# Nanobody variants against a HigA family antidote protein

The target was the HigA family addiction module antidote protein from Acidobacteriaceae.

Target sequence: MPIYNPAHPGLVLKDALEGANMTVTQFAGHIGVSRVTLSRVVNCRAGVTPEMSIKISQAFGQPSGDLWFKMQNAYDFWQASHKKQKPVRPLKLKVAA

Starting nanobody, numbered sequentially along the chain: QWQLVESGGGLVQAGGSLRLSCTASGFTFSPNIMGWYRQTAGNEREWVALITRRKITNYADSVKGRFTISRDNAKNTVYLQMNSLKPEDTAVYYCTAERLYASGEVDIYWGQGTPVTVSS

Here is the predicted structure of the unmutated complex.
């Protein structure tokens, strides 16, 4: 089994803010989002949108705006790929009626 | 006065392994985030991996399953174990460290880079 289960980007952000003694309220104000919106992300109740990824990257001085969104996509795909789901039969281009 | 010094780069054949190290010298606290980027000629720096002070990790899709980031907080050192190397992993690898302050200030530091060449 792979050991590379990606963390929700909210955990990364939460750890960084706590280490700096910066509250969710302060950071939300800094990046111009509501406190409730950001709180849901850091508690892993909501995902990082592309727009939020750009804002967080700008606040952190990171080279591109897509880092946090890439982390969210990796998390979402890993979650989906490790869920039990009914297999989907491939399309065969010819379906018997 | 932080200085990030990378080591461990070099020439390796495809399928091989390298372990990069990066030591943050001259500081008295652990960075909030440490990480690795890489850059090929004519392209922008590409994020590779990150690790927080509490060792929460994340990876770019292109290296997931092959690369492992770790850190030793006592030594202020971050590592990148690179396995199953491919020619497309050829790049200059840069270490980063970020310190966030309660004031809202951010310090971001970059190493000078360590070249990695993967030959077929």

All structures and outcomes here were computed, and none was checked by experiment.

## CDR2 beside target G19

The first design, R53T in the binder's CDR2, scored far below the starting nanobody, which served as the reference. R53 had rested against target G19, whereas the threonine variant could not be placed reliably on the target. Glycine leaves the helix backbone exposed, and a short, branched side chain may have been unable to reach it.

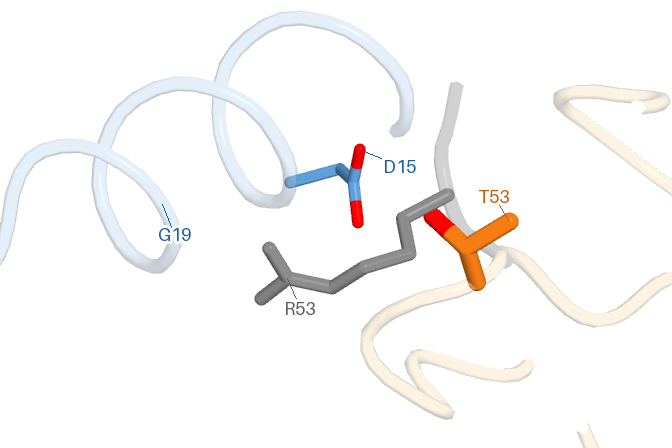
R53T near target D15 and G19, with the old side chain in gray, the new one in orange and target residues in blue. Here and below, any dashes link polar atoms that lie close in one sampled model; the text goes by what most predictions agree on, which may be fewer bonds.

R53S, at the same position, was predicted to be very harmful. It too yielded no trustworthy complex. Since serine is unbranched, the loss of arginine's reach or charge seemed a likelier common cause than threonine's shape.

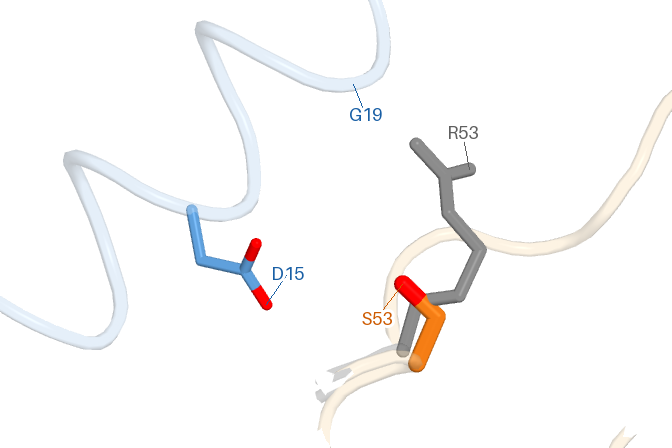
R53S laid onto the reference pose, with target D15 and G19.

## CDR3 between target A16 and F60

The CDR3 swap L100N scored below the reference. Leucine had lain against target A16 and F60, while asparagine touched target A20 and hydrogen-bonded to the backbone of G19. Binder A102 also lost its backbone hydrogen bond to target A20, and binder I33 left target F60. The new polar contact apparently did not make up for the hydrophobic packing given away.

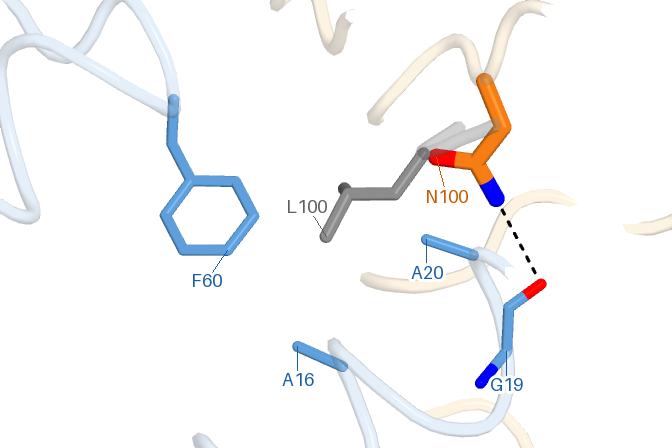
L100N with target A16, G19, A20 and F60.

## CDR2 at the acidic patch, and CDR1

R54K in CDR2 was predicted to be harmless, with no real gain, so the reference kept its arginine. R54 had formed salt bridges with target D15 and E18. Lysine retained the bridge to E18, along with the packing and backbone hydrogen bond to D15, which suggested that either positive side chain could serve this acidic patch.

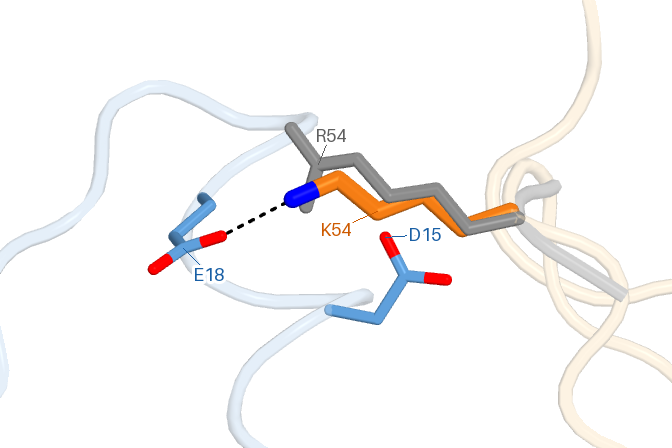
R54K beside target D15 and E18.

With S30P in CDR1, the design scored about level with the reference and was not carried forward. Neither serine nor proline made a lasting contact with the target. Binder Y59 lost its contact with target Y4 at no evident cost.

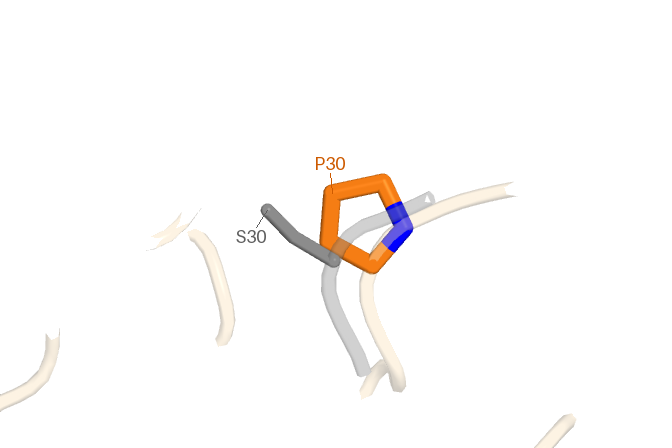
S30P, with no target residue near enough to be drawn.

## CDR3 around target F60

I108W, in CDR3, came out below the reference. Isoleucine had only grazed target F60 and G61, and tryptophan lay farther along that loop, on Q62 and P63. Meanwhile, binder L100 traded target A16 for A20, so the large ring may have made its own contacts at the expense of the fit nearby.

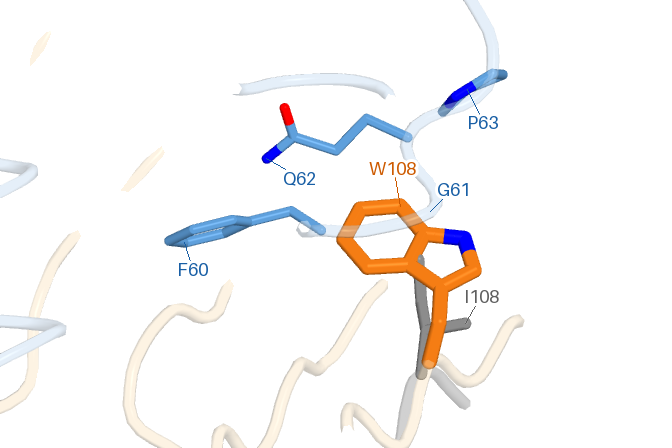
I108W along target F60, G61, Q62 and P63.

The L100F design scored far below the reference. Leucine's packing on target A16 and F60 gave way to a complex too uncertain to interpret. Phenylalanine is also hydrophobic, so that property alone did not seem sufficient here.

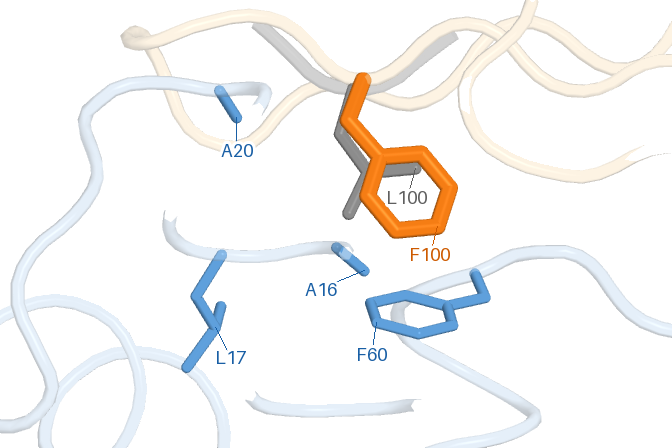
L100F among target A16, L17, A20 and F60.

Next came L100W, which was predicted to be strongly harmful and left no dependable binding geometry. Taken with the asparagine and phenylalanine results, this suggested that the space between target A16 and F60 suited a nonpolar side chain of moderate size, with little room for a rigid ring.

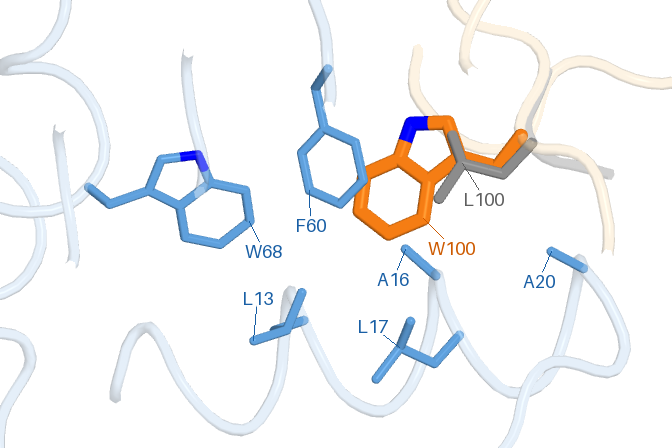
L100W with target residues including A16, L17, F60 and W68.

## CDR2 along the target's N-terminal loop and helix

N58F in CDR2 put the design below the reference. Asparagine had hydrogen-bonded to the backbone of target A7 and touched M71. Phenylalanine spread across target P6, A7, V12 and M71 but could not supply that bond. Binder W47 also lost target M71, and binder L100 lost target F60. These losses probably outweighed the broader local packing.

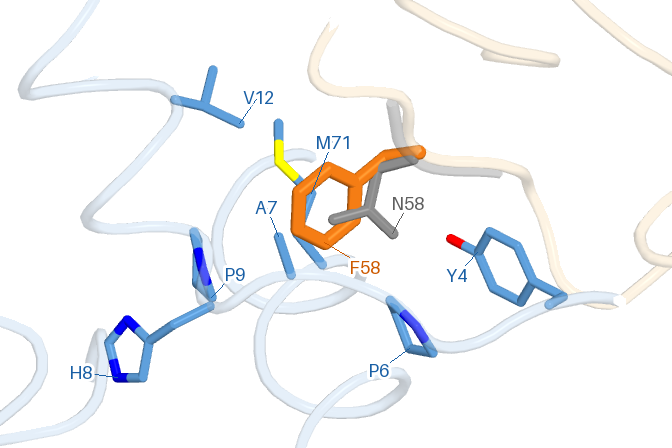
N58F with target residues including P6, A7, V12 and M71.

R54M scored far below the reference. Where arginine had paired with target D15 and E18, the methionine design had no reliably modelled position. Methionine is long and flexible like the tolerated lysine but is uncharged, which pointed to positive charge as the requirement at binder position 54.

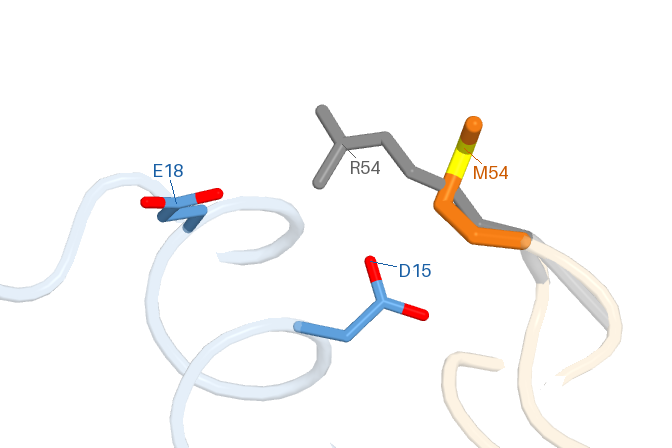
R54M laid onto the reference pose, with target D15 and E18.

The prediction for T52K, also in CDR2, was severely harmful. Threonine had fitted against target V12 and D15 and hydrogen-bonded to D15, but no credible complex emerged with lysine. Although its charge complemented the nearby aspartate, lysine was probably too long for a position so close to the helix.

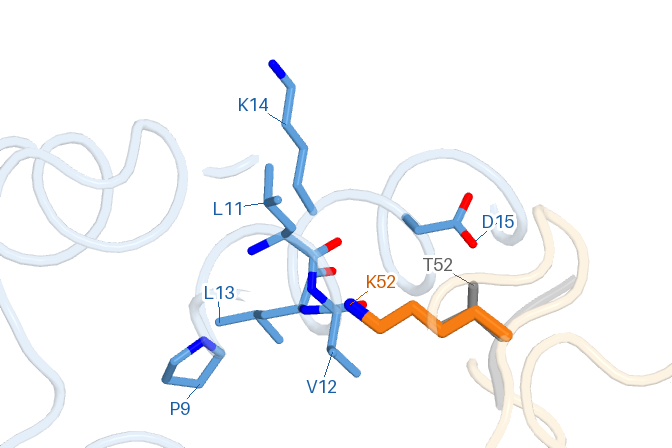
T52K laid onto the reference pose, with target residues including L11, V12 and D15.

## CDR3 and the edge of the interface

I108N scored far above the reference and took its place. Isoleucine had merely brushed target F60 and G61, whereas asparagine hydrogen-bonded to the F60 backbone and settled against G61. A target helix ends here, and helix ends often leave backbone groups without partners, which could explain the preference for a small amide.

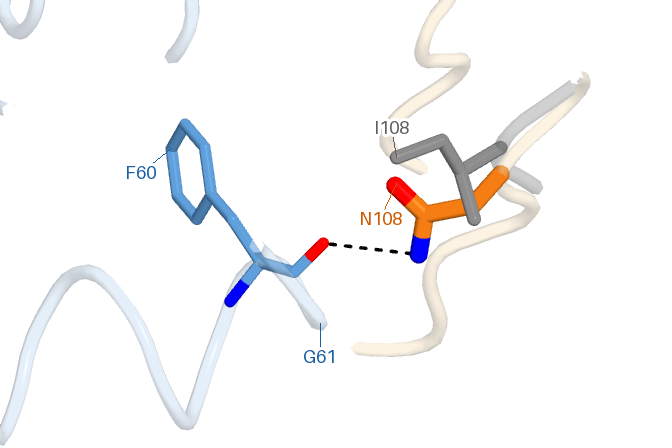
I108N beside target F60 and G61.

Made on this new reference, N108Q was predicted to be very harmful. Glutamine lost the bond to the target F60 backbone and only skimmed the stretch from F60 to P63. It carries the same amide as asparagine, so its extra methylene probably put that group out of position.

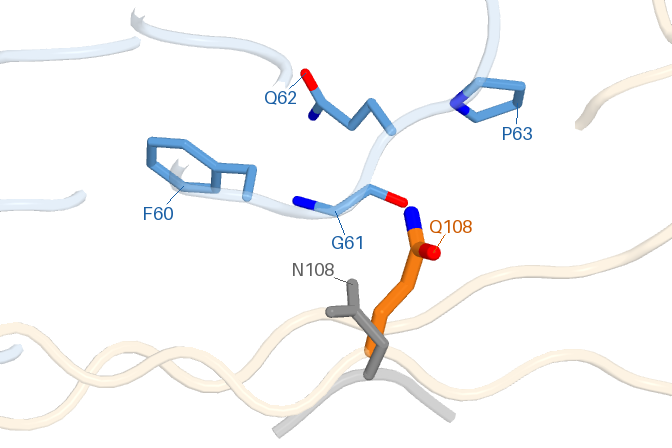
N108Q along target F60, G61, Q62 and P63.

The CDR3 swap E98L was predicted to be helpful, and E98L/I108N became the reference. Glutamate had touched and hydrogen-bonded to target Q62, while leucine lay against target F60. Binder N108 gained a hydrogen bond to the backbone of target G61, and binder N58 gained packing on target A7, although binder I33 lost its contact with F60. The benefit may have come from nonpolar cover for the aromatic ring, a better seating of N108, or both.

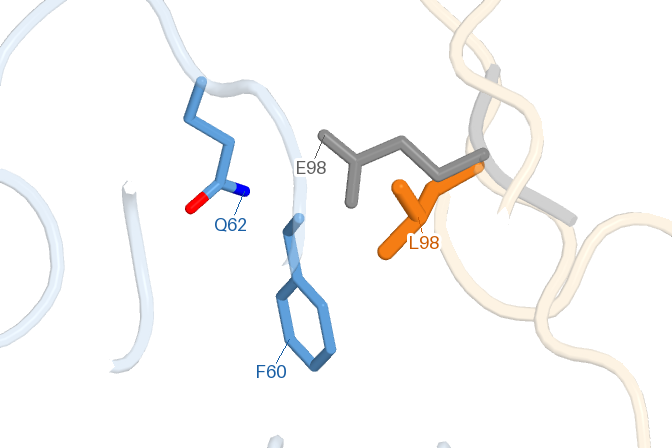
E98L with target F60 and Q62.

G104V, within CDR3, dropped the design far below the reference. Glycine had made only glancing contact with target M22 and Q26, and valine found no stable partner. Some contacts appeared elsewhere, but binder R53 and A102 lost their hydrogen bonds to the backbones of target G19 and A20, and binder L100 left target A16. Valine may have prevented a loop shape that glycine allowed.

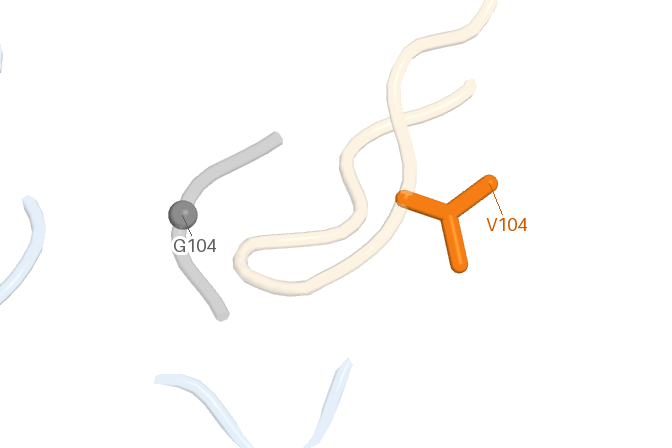
G104V with the reference binder laid onto the new pose and no target residue near enough to be drawn.

The N108D design scored below the reference. Asparagine's bonds to the backbone of target F60 and G61 disappeared, and aspartate held no persistent contact. Binder Y37 gained a hydrogen bond to target Q62, but binder N32 and R53 lost theirs to target A16 and G19. Aspartate matches asparagine in size but lacks its NH2 group, so the site appeared to call for a hydrogen-bond donor.

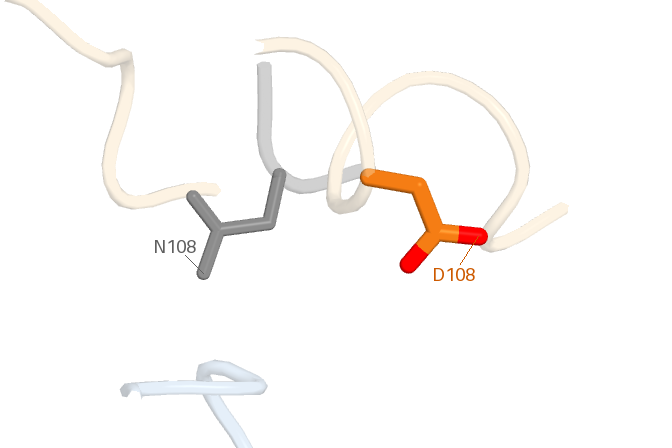
N108D with the reference binder laid onto the new pose and no target residue within drawing range.

G104H was predicted to be harmful. Histidine replaced glycine's faint contact with target M22 and Q26 with nothing lasting, and the backbone of binder A102 lost its hydrogen bond to Q26. As with valine, the cost showed up at other residues, consistent with a role for glycine in shaping the loop.

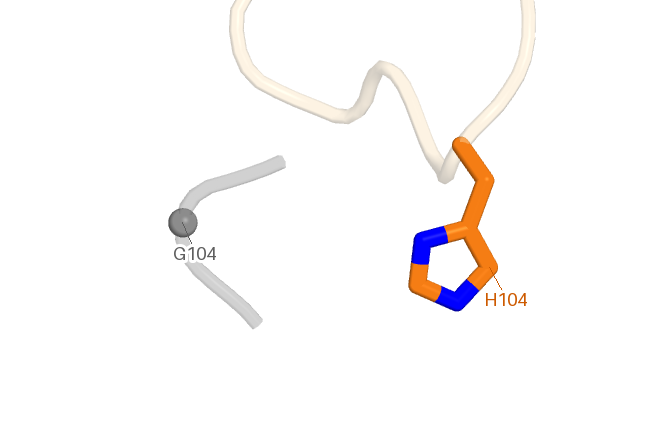
G104H with the reference binder laid onto the new pose and no target residue close enough to appear.

With N108A, the design scored below the reference. Alanine could not form the side-chain bonds to the backbone of target F60 and G61, and it scarcely reached F60. Binder N58 also lost its packing on target A7. Small size alone therefore seemed not to explain asparagine's advantage.

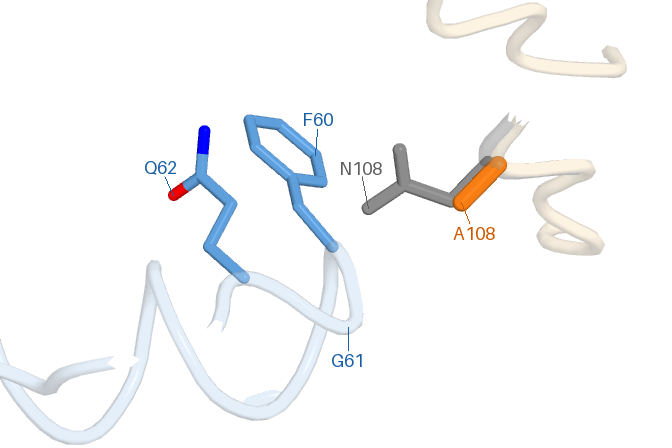
N108A near target F60, G61 and Q62.

## The whole interface

The best design overall was E98L/I108N, which scored far above the starting nanobody and had a confidently predicted interface.

Final sequence: QWQLVESGGGLVQAGGSLRLSCTASGFTFSPNIMGWYRQTAGNEREWVALITRRKITNYADSVKGRFTISRDNAKNTVYLQMNSLKPEDTAVYYCTALRLYASGEVDNYWGQGTPVTVSS

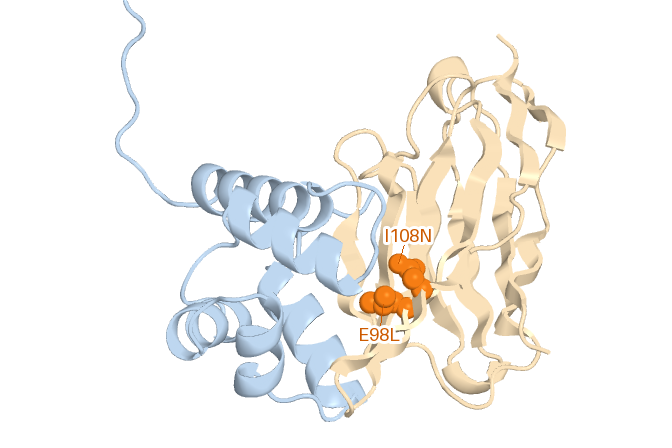
The whole final complex, with the target in pale blue, the binder in pale orange and the E98L/I108N side chains as orange spheres.

Around target F60, the predictions favored moderate nonpolar side chains beside a well-placed hydrogen-bond donor. Binder L98 and L100 covered F60, and binder N108 bonded to the backbone of F60 and G61. Asparagine was preferred at position 108 over nonpolar, longer and acidic alternatives, while leucine was preferred at 100 over asparagine and aromatic rings. Glycine at binder position 104 was best left in place, despite making little contact itself.

Along the target helix from V12 to G19, the predictions favored a compact threonine at binder position 52, arginine at 53, and a positive charge, either arginine or lysine, at 54. They disfavored lysine at 52, short side chains at 53 and neutral methionine at 54. Binder N58, bonded to the backbone of target A7, was preferred over phenylalanine.

The modelled interface also rested on binder N32 and I33 at target A16, binder W47 and L50 at target L67 and M71, and binder Y37 and W110 at target P63, although none of these was varied. Overall, the predictions favored side chains sized to their sites and able to pair with exposed target backbone, and every swap that added an aromatic ring scored below its reference.